How does a small protein cover a patch of oily side chains without stranding the charged ones around it? That is the problem posed by this mostly helical site on a PadR-like family transcriptional regulator from Bacillota. All structures and binding outcomes here come from computation rather than measurement.

Target: MPKINKTKYAILGVLSMNPGSGYDIKKFCDKGISYFWNENFGHIYPVLKQMEVEELITKIAEQNEGKPMRYVYSITPKGWEELTEWLMQPPENTPARLELLLKLTFAKNIPENNVIEQMEKIKQKHIQRLEQYEEMEKEFNSNEKTRLDRGYPYWLATLRYAIHDARFRIQWCEETIQNIREHQKMLNN

Starting minibinder: MDEDRKYNAKEVLEELKEKAGHFLSGMAMIFMLGVFQRNDGYMTQKELEDLIELAKNMDDDDDD

Here is the predicted structure of the unmutated complex.
């Protein structure tokens, strides 16, 4: 399978929900999608230009009083077909790149208490994230219009993934600290 | 106006309700998720302003 430009599909996905300016698309990609897709969206405008050449999107010039002129993009039938074909393909297997695990692999080279301190900081970070995600879930599930949206189960799945990941990392940090301390006791005997 | 203020999710949701007049949509939820992950549990004033603008623009397509 040829390598697929994921920025193109992120743009098509956003436009499948609503038409939008290049600024609107970039903002959503940079802030929202970056949670689970940490690619660089910095050059979205050349991709938009190429997608227009390929007839996947169209643009309309828009001038609102008191604002600079802007282009508002819309997905085409060809763009829609390309997005749906991509969505039906299984996700690519991509090896994880986890700097924390790389560092832990070689952590015998630093004092154990420094590792424990790092693990405590990581744990607290995920506790604070989890608090926000749980508040978001409460609000997300409290609204009937949201629950009846056809996108609801998929959006909920992404939020639930974040909740499970934070809970997993908190538990893993606690387990790792405990194992380090138990090992310290073994060595002192 | 304190441009260095950090907002937690409860504060963000209240601002969204007051200034956008709307429930937490899927797109707004994805935006919040990305920001809270990146910032380890807070949203800045600028990010909140971006979210409110996004919510207003997306809801202009409400169901007529």

Each round makes swaps in the baseline, the best binder so far, and is judged against it.

## Round 1

Binder M32 in helix 2 rests on target M136, and binder D50 in helix 3 lies against target K27. What does M32I/D50V do?

Prediction: The variant underperforms in silico. Both new residues keep the same partners, but binder E53 loses its salt bridge to K27. Less negative charge beside this lysine may be the cost, though M32I could contribute.

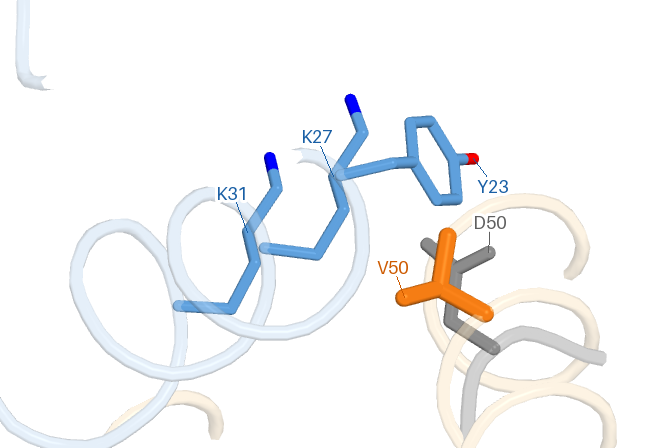
D50V near target Y23, K27 and K31, with the old side chain gray, the new one orange and target residues blue. In every panel, a dashed line is a polar contact in that particular model; the text follows the consensus of the predictions, so the two can differ.

## Round 2

Binder N8 only grazes target Q132, while binder A9 hydrogen-bonds to it through the backbone and touches target E135 too. How does N8D/A9G fare?

Prediction: Binding is predicted to suffer. Both new residues merely brush Q132, and position 9 loses its hydrogen bond. Glycine may loosen the start of helix 1, and the added acid may sit poorly near E135.

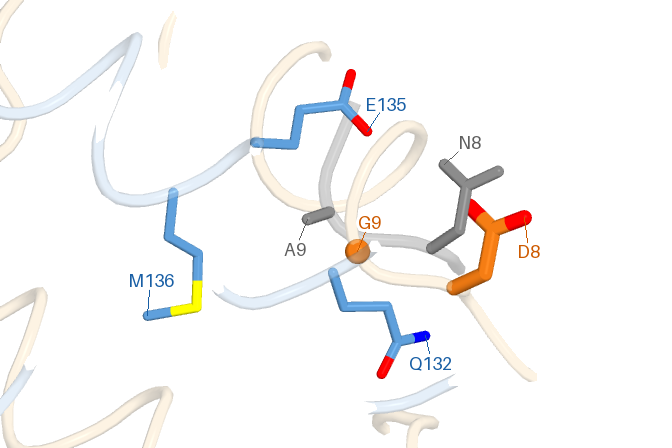
A9G and N8D with target Q132, E135 and M136.

## Round 3

Binder L13 in helix 1 contacts target E135 and E139. Binder M58 in helix 3 touches target N18 and makes a backbone hydrogen bond to it. What follows from L13I/M58F?

Prediction: This pair outperforms in silico and becomes the baseline. I13 keeps only E139, while F58 retains the N18 contacts and adds target V14, G20 and D24. Binder L54 and N57 also reach D24. The broad ring plausibly seats helix 3 better, although neither swap is tested alone.

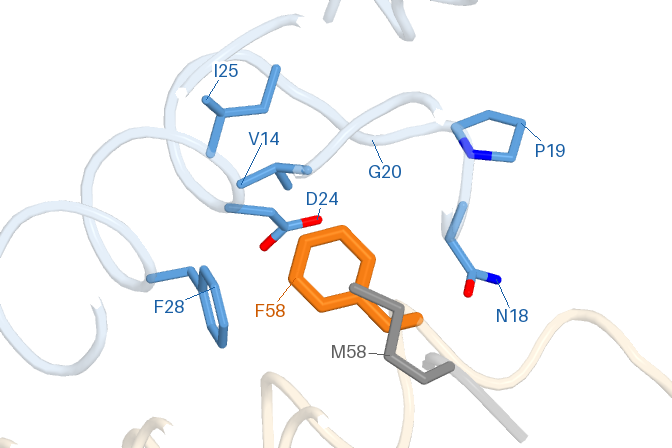
M58F among target V14, N18, G20 and D24.

## Round 4

Binder loop residue S25 skims target F140, and binder D59 in helix 3 skims target N18. What is the effect of S25A/D59E?

Prediction: The predicted effect is neutral, so the baseline stays. A25 settles against target F140 and T146, E59 finds no lasting partner, and binder F23 leaves target N143, K145 and T146. The loop seems to trade one contact patch for another.

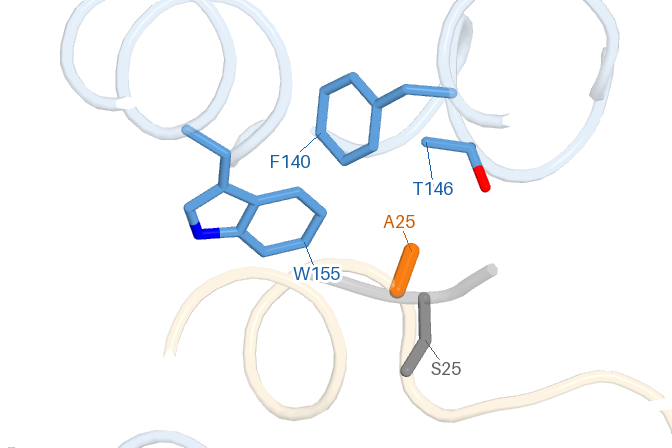
S25A beside target F140, T146 and W155.

## Round 5

Binder A9 sits against target Q132 and E135, and binder F58 spans target V14, N18, G20 and D24. How does A9N/F58L compare?

Prediction: The predicted loss is large. N9 gains a hydrogen bond to E135 but loses the backbone bond to Q132, and L58 touches only N18. Leucine probably cannot cover the ring's footprint, though either swap may be costly.

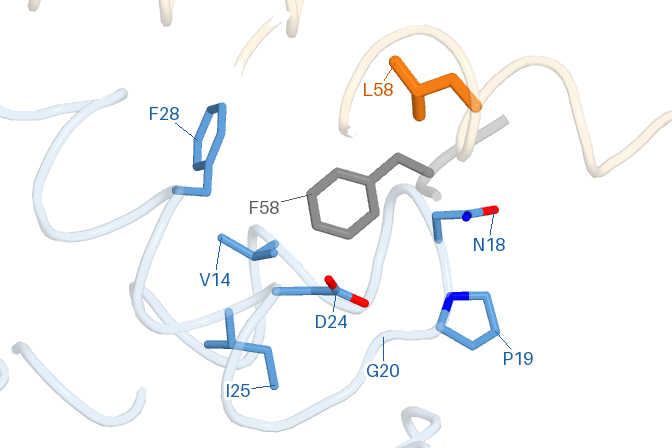
F58L with target V14, N18, G20 and D24.

## Round 6

In the binder's loop, L24 lies on target M136, E139 and F140, while S25 hardly reaches F140. What happens with L24H/S25Y?

Prediction: The variant roughly matches the baseline in silico and is not kept. H24 moves to target M17 and W155, Y25 meets target F140, T146 and W155, and binder F23 again loses its contacts. The new aromatic packing may just offset what is given up.

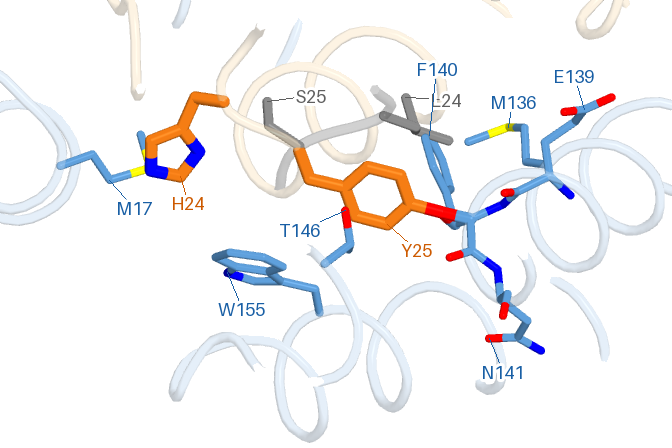
L24H and S25Y near target M17, F140, T146 and W155, with the old binder laid onto the new pose.

## Round 7

Binder M29 in helix 2 nestles among target M136, F140, W155 and L159. Binder loop residue G41 skirts target Q128, R129 and Q132. What does M29R/G41E bring?

Prediction: The swaps are predicted to impair binding severely. R29 leaves M136 and L159, forming a hydrogen bond to target T146 and a salt bridge to target D149, while E41 touches Q128. These polar links probably cannot repay lost hydrophobic packing, though replacing the glycine may also strain its loop.

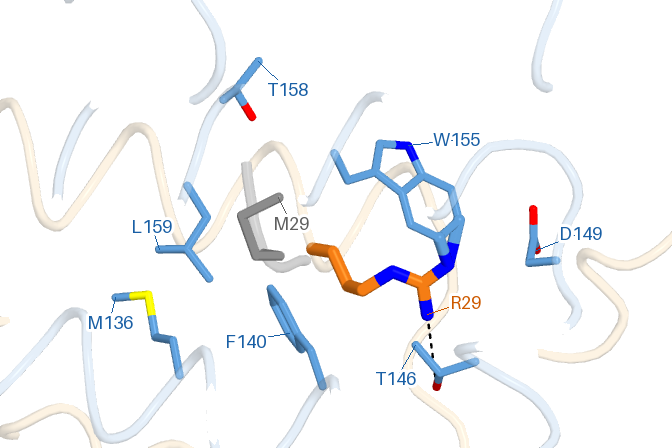
M29R amid target M136, F140, T146, D149, W155 and L159.

## Round 8

Binder L33 in helix 2 contacts target Y35, F36, Y133 and A162. Binder R38 hydrogen-bonds to target S34 and the D30 backbone, and binder E53 pairs with target K27. How does L33P/R38E/E53V fare?

Prediction: The predicted effect is strongly negative. The variant cannot be placed reliably, so its contacts are unknown. Proline within a helix removes a backbone hydrogen bond and is a natural suspect, but two charges change as well.

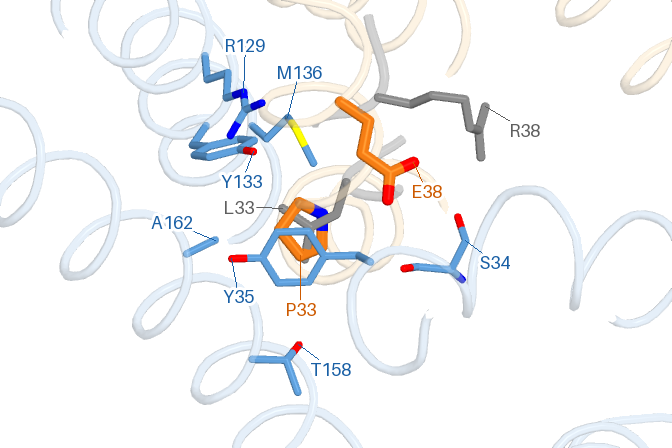
L33P and R38E near target S34, Y35, Y133 and A162, with the variant laid onto the earlier design's pose.

## Round 9

Binder A9 contacts target Q132 and E135, and binder F23 contacts target N143, K145 and T146. Binder Q37 in helix 2 touches target Y35, its backbone bonded to target R129. What comes of A9P/F23M/Q37I?

Prediction: The trio underperforms badly in silico. P9 loses E135 and the hydrogen bond to Q132, M23 keeps only N143, and I37 holds its contacts while adding target Y133. Proline cannot donate a backbone hydrogen bond, which may explain part of the loss.

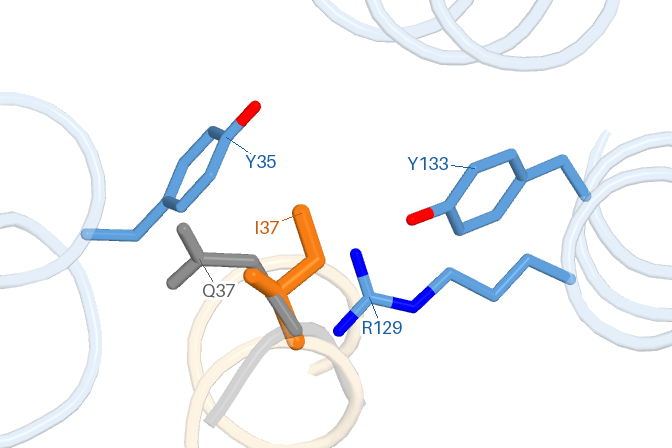
Q37I with target Y35, R129 and Y133.

## Round 10

Binder R38 hydrogen-bonds to target D30 and S34, and binder E53 forms a salt bridge with target K27. What does R38F/E53L change?

Prediction: The result is a predicted loss. F38 only brushes target K31 and S34, and L53 has no persistent contact. Hydrophobic side chains apparently offer this polar edge nothing in place of the bonds removed.

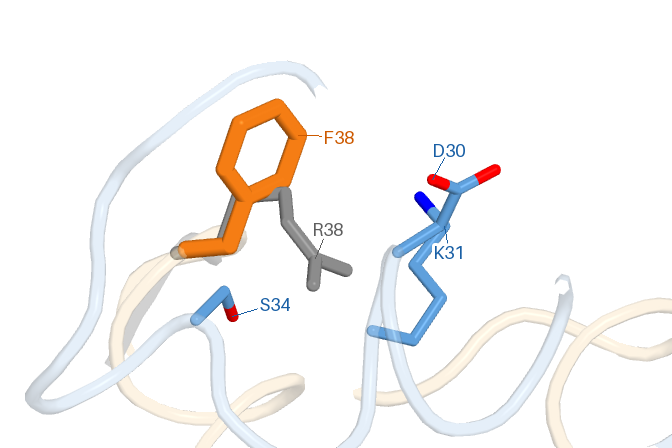
R38F near target D30, K31 and S34.

## Round 11

Binder F31 in helix 2 leans on target F28 and K31, while binder D50 and E53 both pair with target K27. How does F31Y/D50E/E53D compare?

Prediction: Predicted binding is about the same, and the baseline stands. Y31 keeps only K31, E50 shifts its salt bridge to K31, and D53 loses steady contact. One acid paired with either lysine may be enough here.

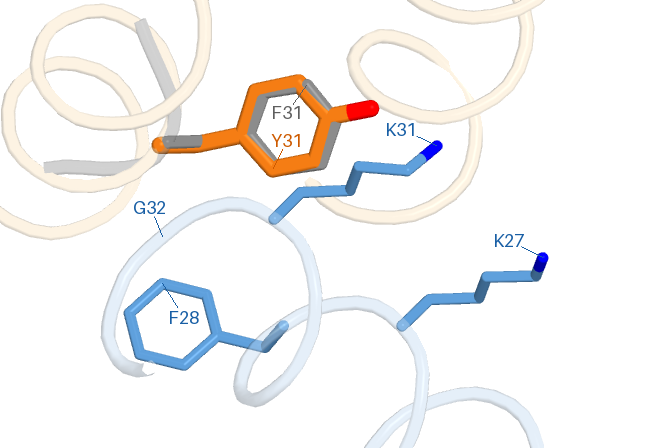
F31Y beside target K27, F28, K31 and G32.

## Round 12

Binder I13 touches target E139, and binder Q37 lies on target Y35 with a backbone bond to target R129. What follows from I13D/Q37H?

Prediction: There is no clear change in silico, so neither swap is kept. D13 sits near the like charges of target E135 and E139, while H37 keeps its contacts and also leans on R129. Either both swaps are tolerated or their effects cancel.

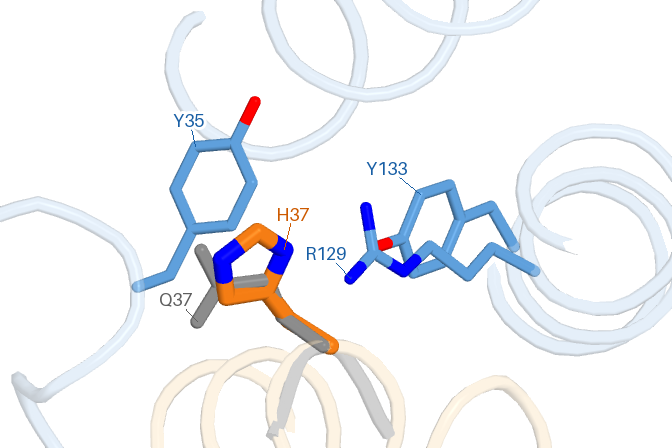
Q37H with target Y35, R129 and Y133.

## Round 13

Binder A9 rests on target Q132 and E135. Binder G34 in helix 2 lightly brushes target K31, G32, S34 and Y35. What is the effect of A9N/G34N?

Prediction: The pair is predicted to impair binding. N34 hydrogen-bonds to the backbone of target G32, Y35 and F36, but N9 again loses the bond to Q132, and binder F23 loses its partners. The loss is smaller than with A9N/F58L, hinting that F58L has its own cost, unless G34N compensates here.

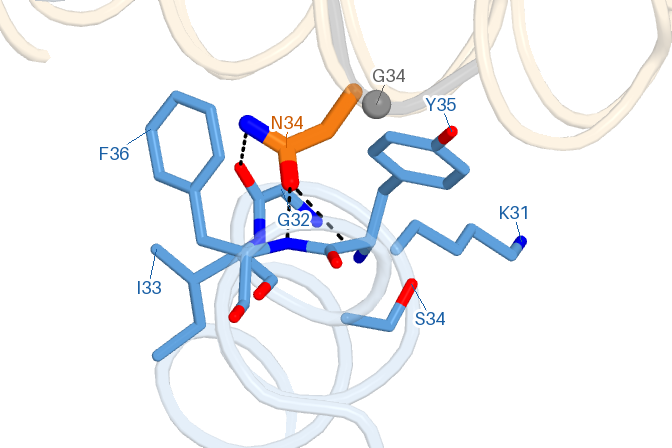
G34N alongside target G32, I33, Y35 and F36.

## Round 14

Binder A9 touches target Q132 and E135, and binder E53 pairs with target K27. What happens with A9E/E53D?

Prediction: The predicted effect is negative. E9 still touches both partners and hydrogen-bonds to Q132, and D53 keeps the salt bridge, so these contacts explain little. Since E53D also appears in neutral round 11, suspicion falls on placing an acid beside E135.

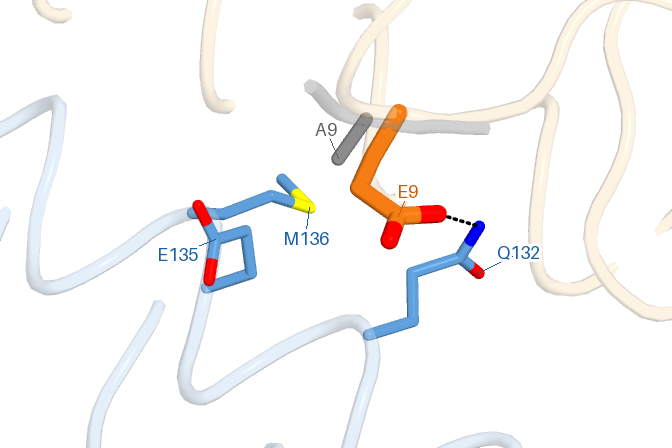
A9E with target Q132, E135 and M136.

## Round 15

Binder N8 grazes target Q132, and binder G26, at the start of helix 2, grazes target F140 and W155. Binder Q37 contacts target Y35 and R129. How does N8K/G26P/Q37S fare?

Prediction: A predicted gain makes this the new baseline. K8 lies against Q132, P26 fits against F140 and W155, and S37 keeps the Y35 contact and the backbone bond to R129. Proline suits a helix's first turn and may add both rigidity and hydrophobic contact, but the three swaps share the credit.

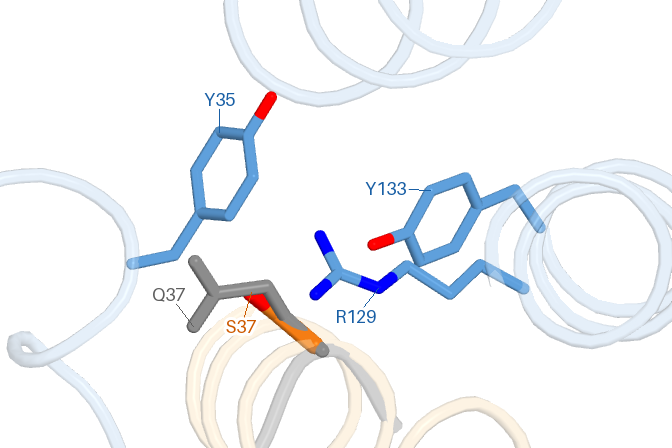
Q37S near target Y35, R129 and Y133.

## Round 16

Binder A9 contacts target Q132 and E135, and binder L24 contacts target M136, E139 and F140. Binder F58 now covers target N18, P19, G20 and D24. What does A9Y/L24W/F58R do?

Prediction: The variant underperforms by a wide margin in silico. Y9 shifts from Q132 toward M136 and E139, W24 trades M136 for target N143 and T146, and R58 scarcely reaches N18. Crowding by two larger rings and the loss of F58's packing may both contribute.

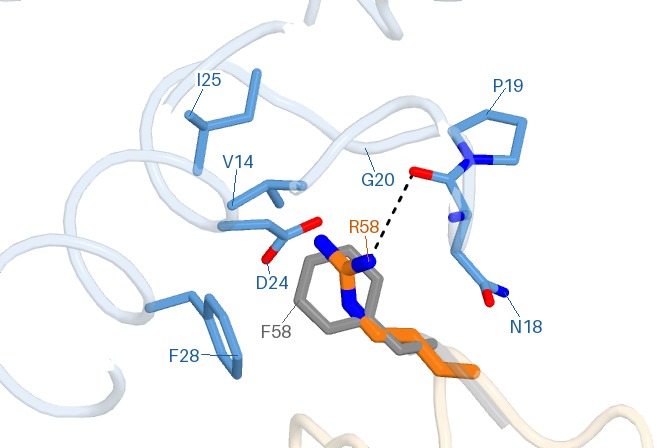
F58R with target N18, P19, G20 and D24.

## What the target wants

The best design in silico comes from round 15 and carries N8K/L13I/G26P/Q37S/M58F. Its interface is predicted with confidence.

Final sequence: MDEDRKYKAKEVIEELKEKAGHFLSPMAMIFMLGVFSRNDGYMTQKELEDLIELAKNFDDDDDD

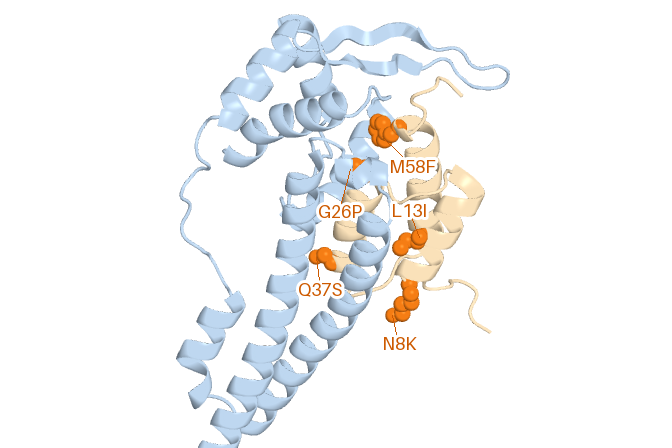
The final complex, with the target pale blue, the binder pale orange and side chains that differ from the start as orange spheres.

Because swaps always come in groups, each positional preference is an inference. The predictions favor a hydrophobic face on binder helix 2: P26 and M29 against target F140 and W155, I30 and F31 against target F28, and L33 among target Y35, F36, Y133 and A162. They also favor an aromatic ring at binder 58, beside target N18 to D24.

At the edges, they favor alanine at binder 9 with its backbone bond to target Q132, since every variant replacing it underperforms. They also favor binder R38 hydrogen-bonded to target S34, and at least one helix 3 acid paired with target K27 or K31. Binder 37 bonds to target R129 through its backbone, which may explain why serine, glutamine and histidine all appear acceptable. Binder 13, 24 and 25 seem tolerant too.

The predictions argue against a charge at binder 29, proline at 33, hydrophobic replacements for the polar residues at 38, 50 and 53, and leucine or arginine at 58. They give little reward for new hydrogen bonds or salt bridges that come at the expense of existing packing.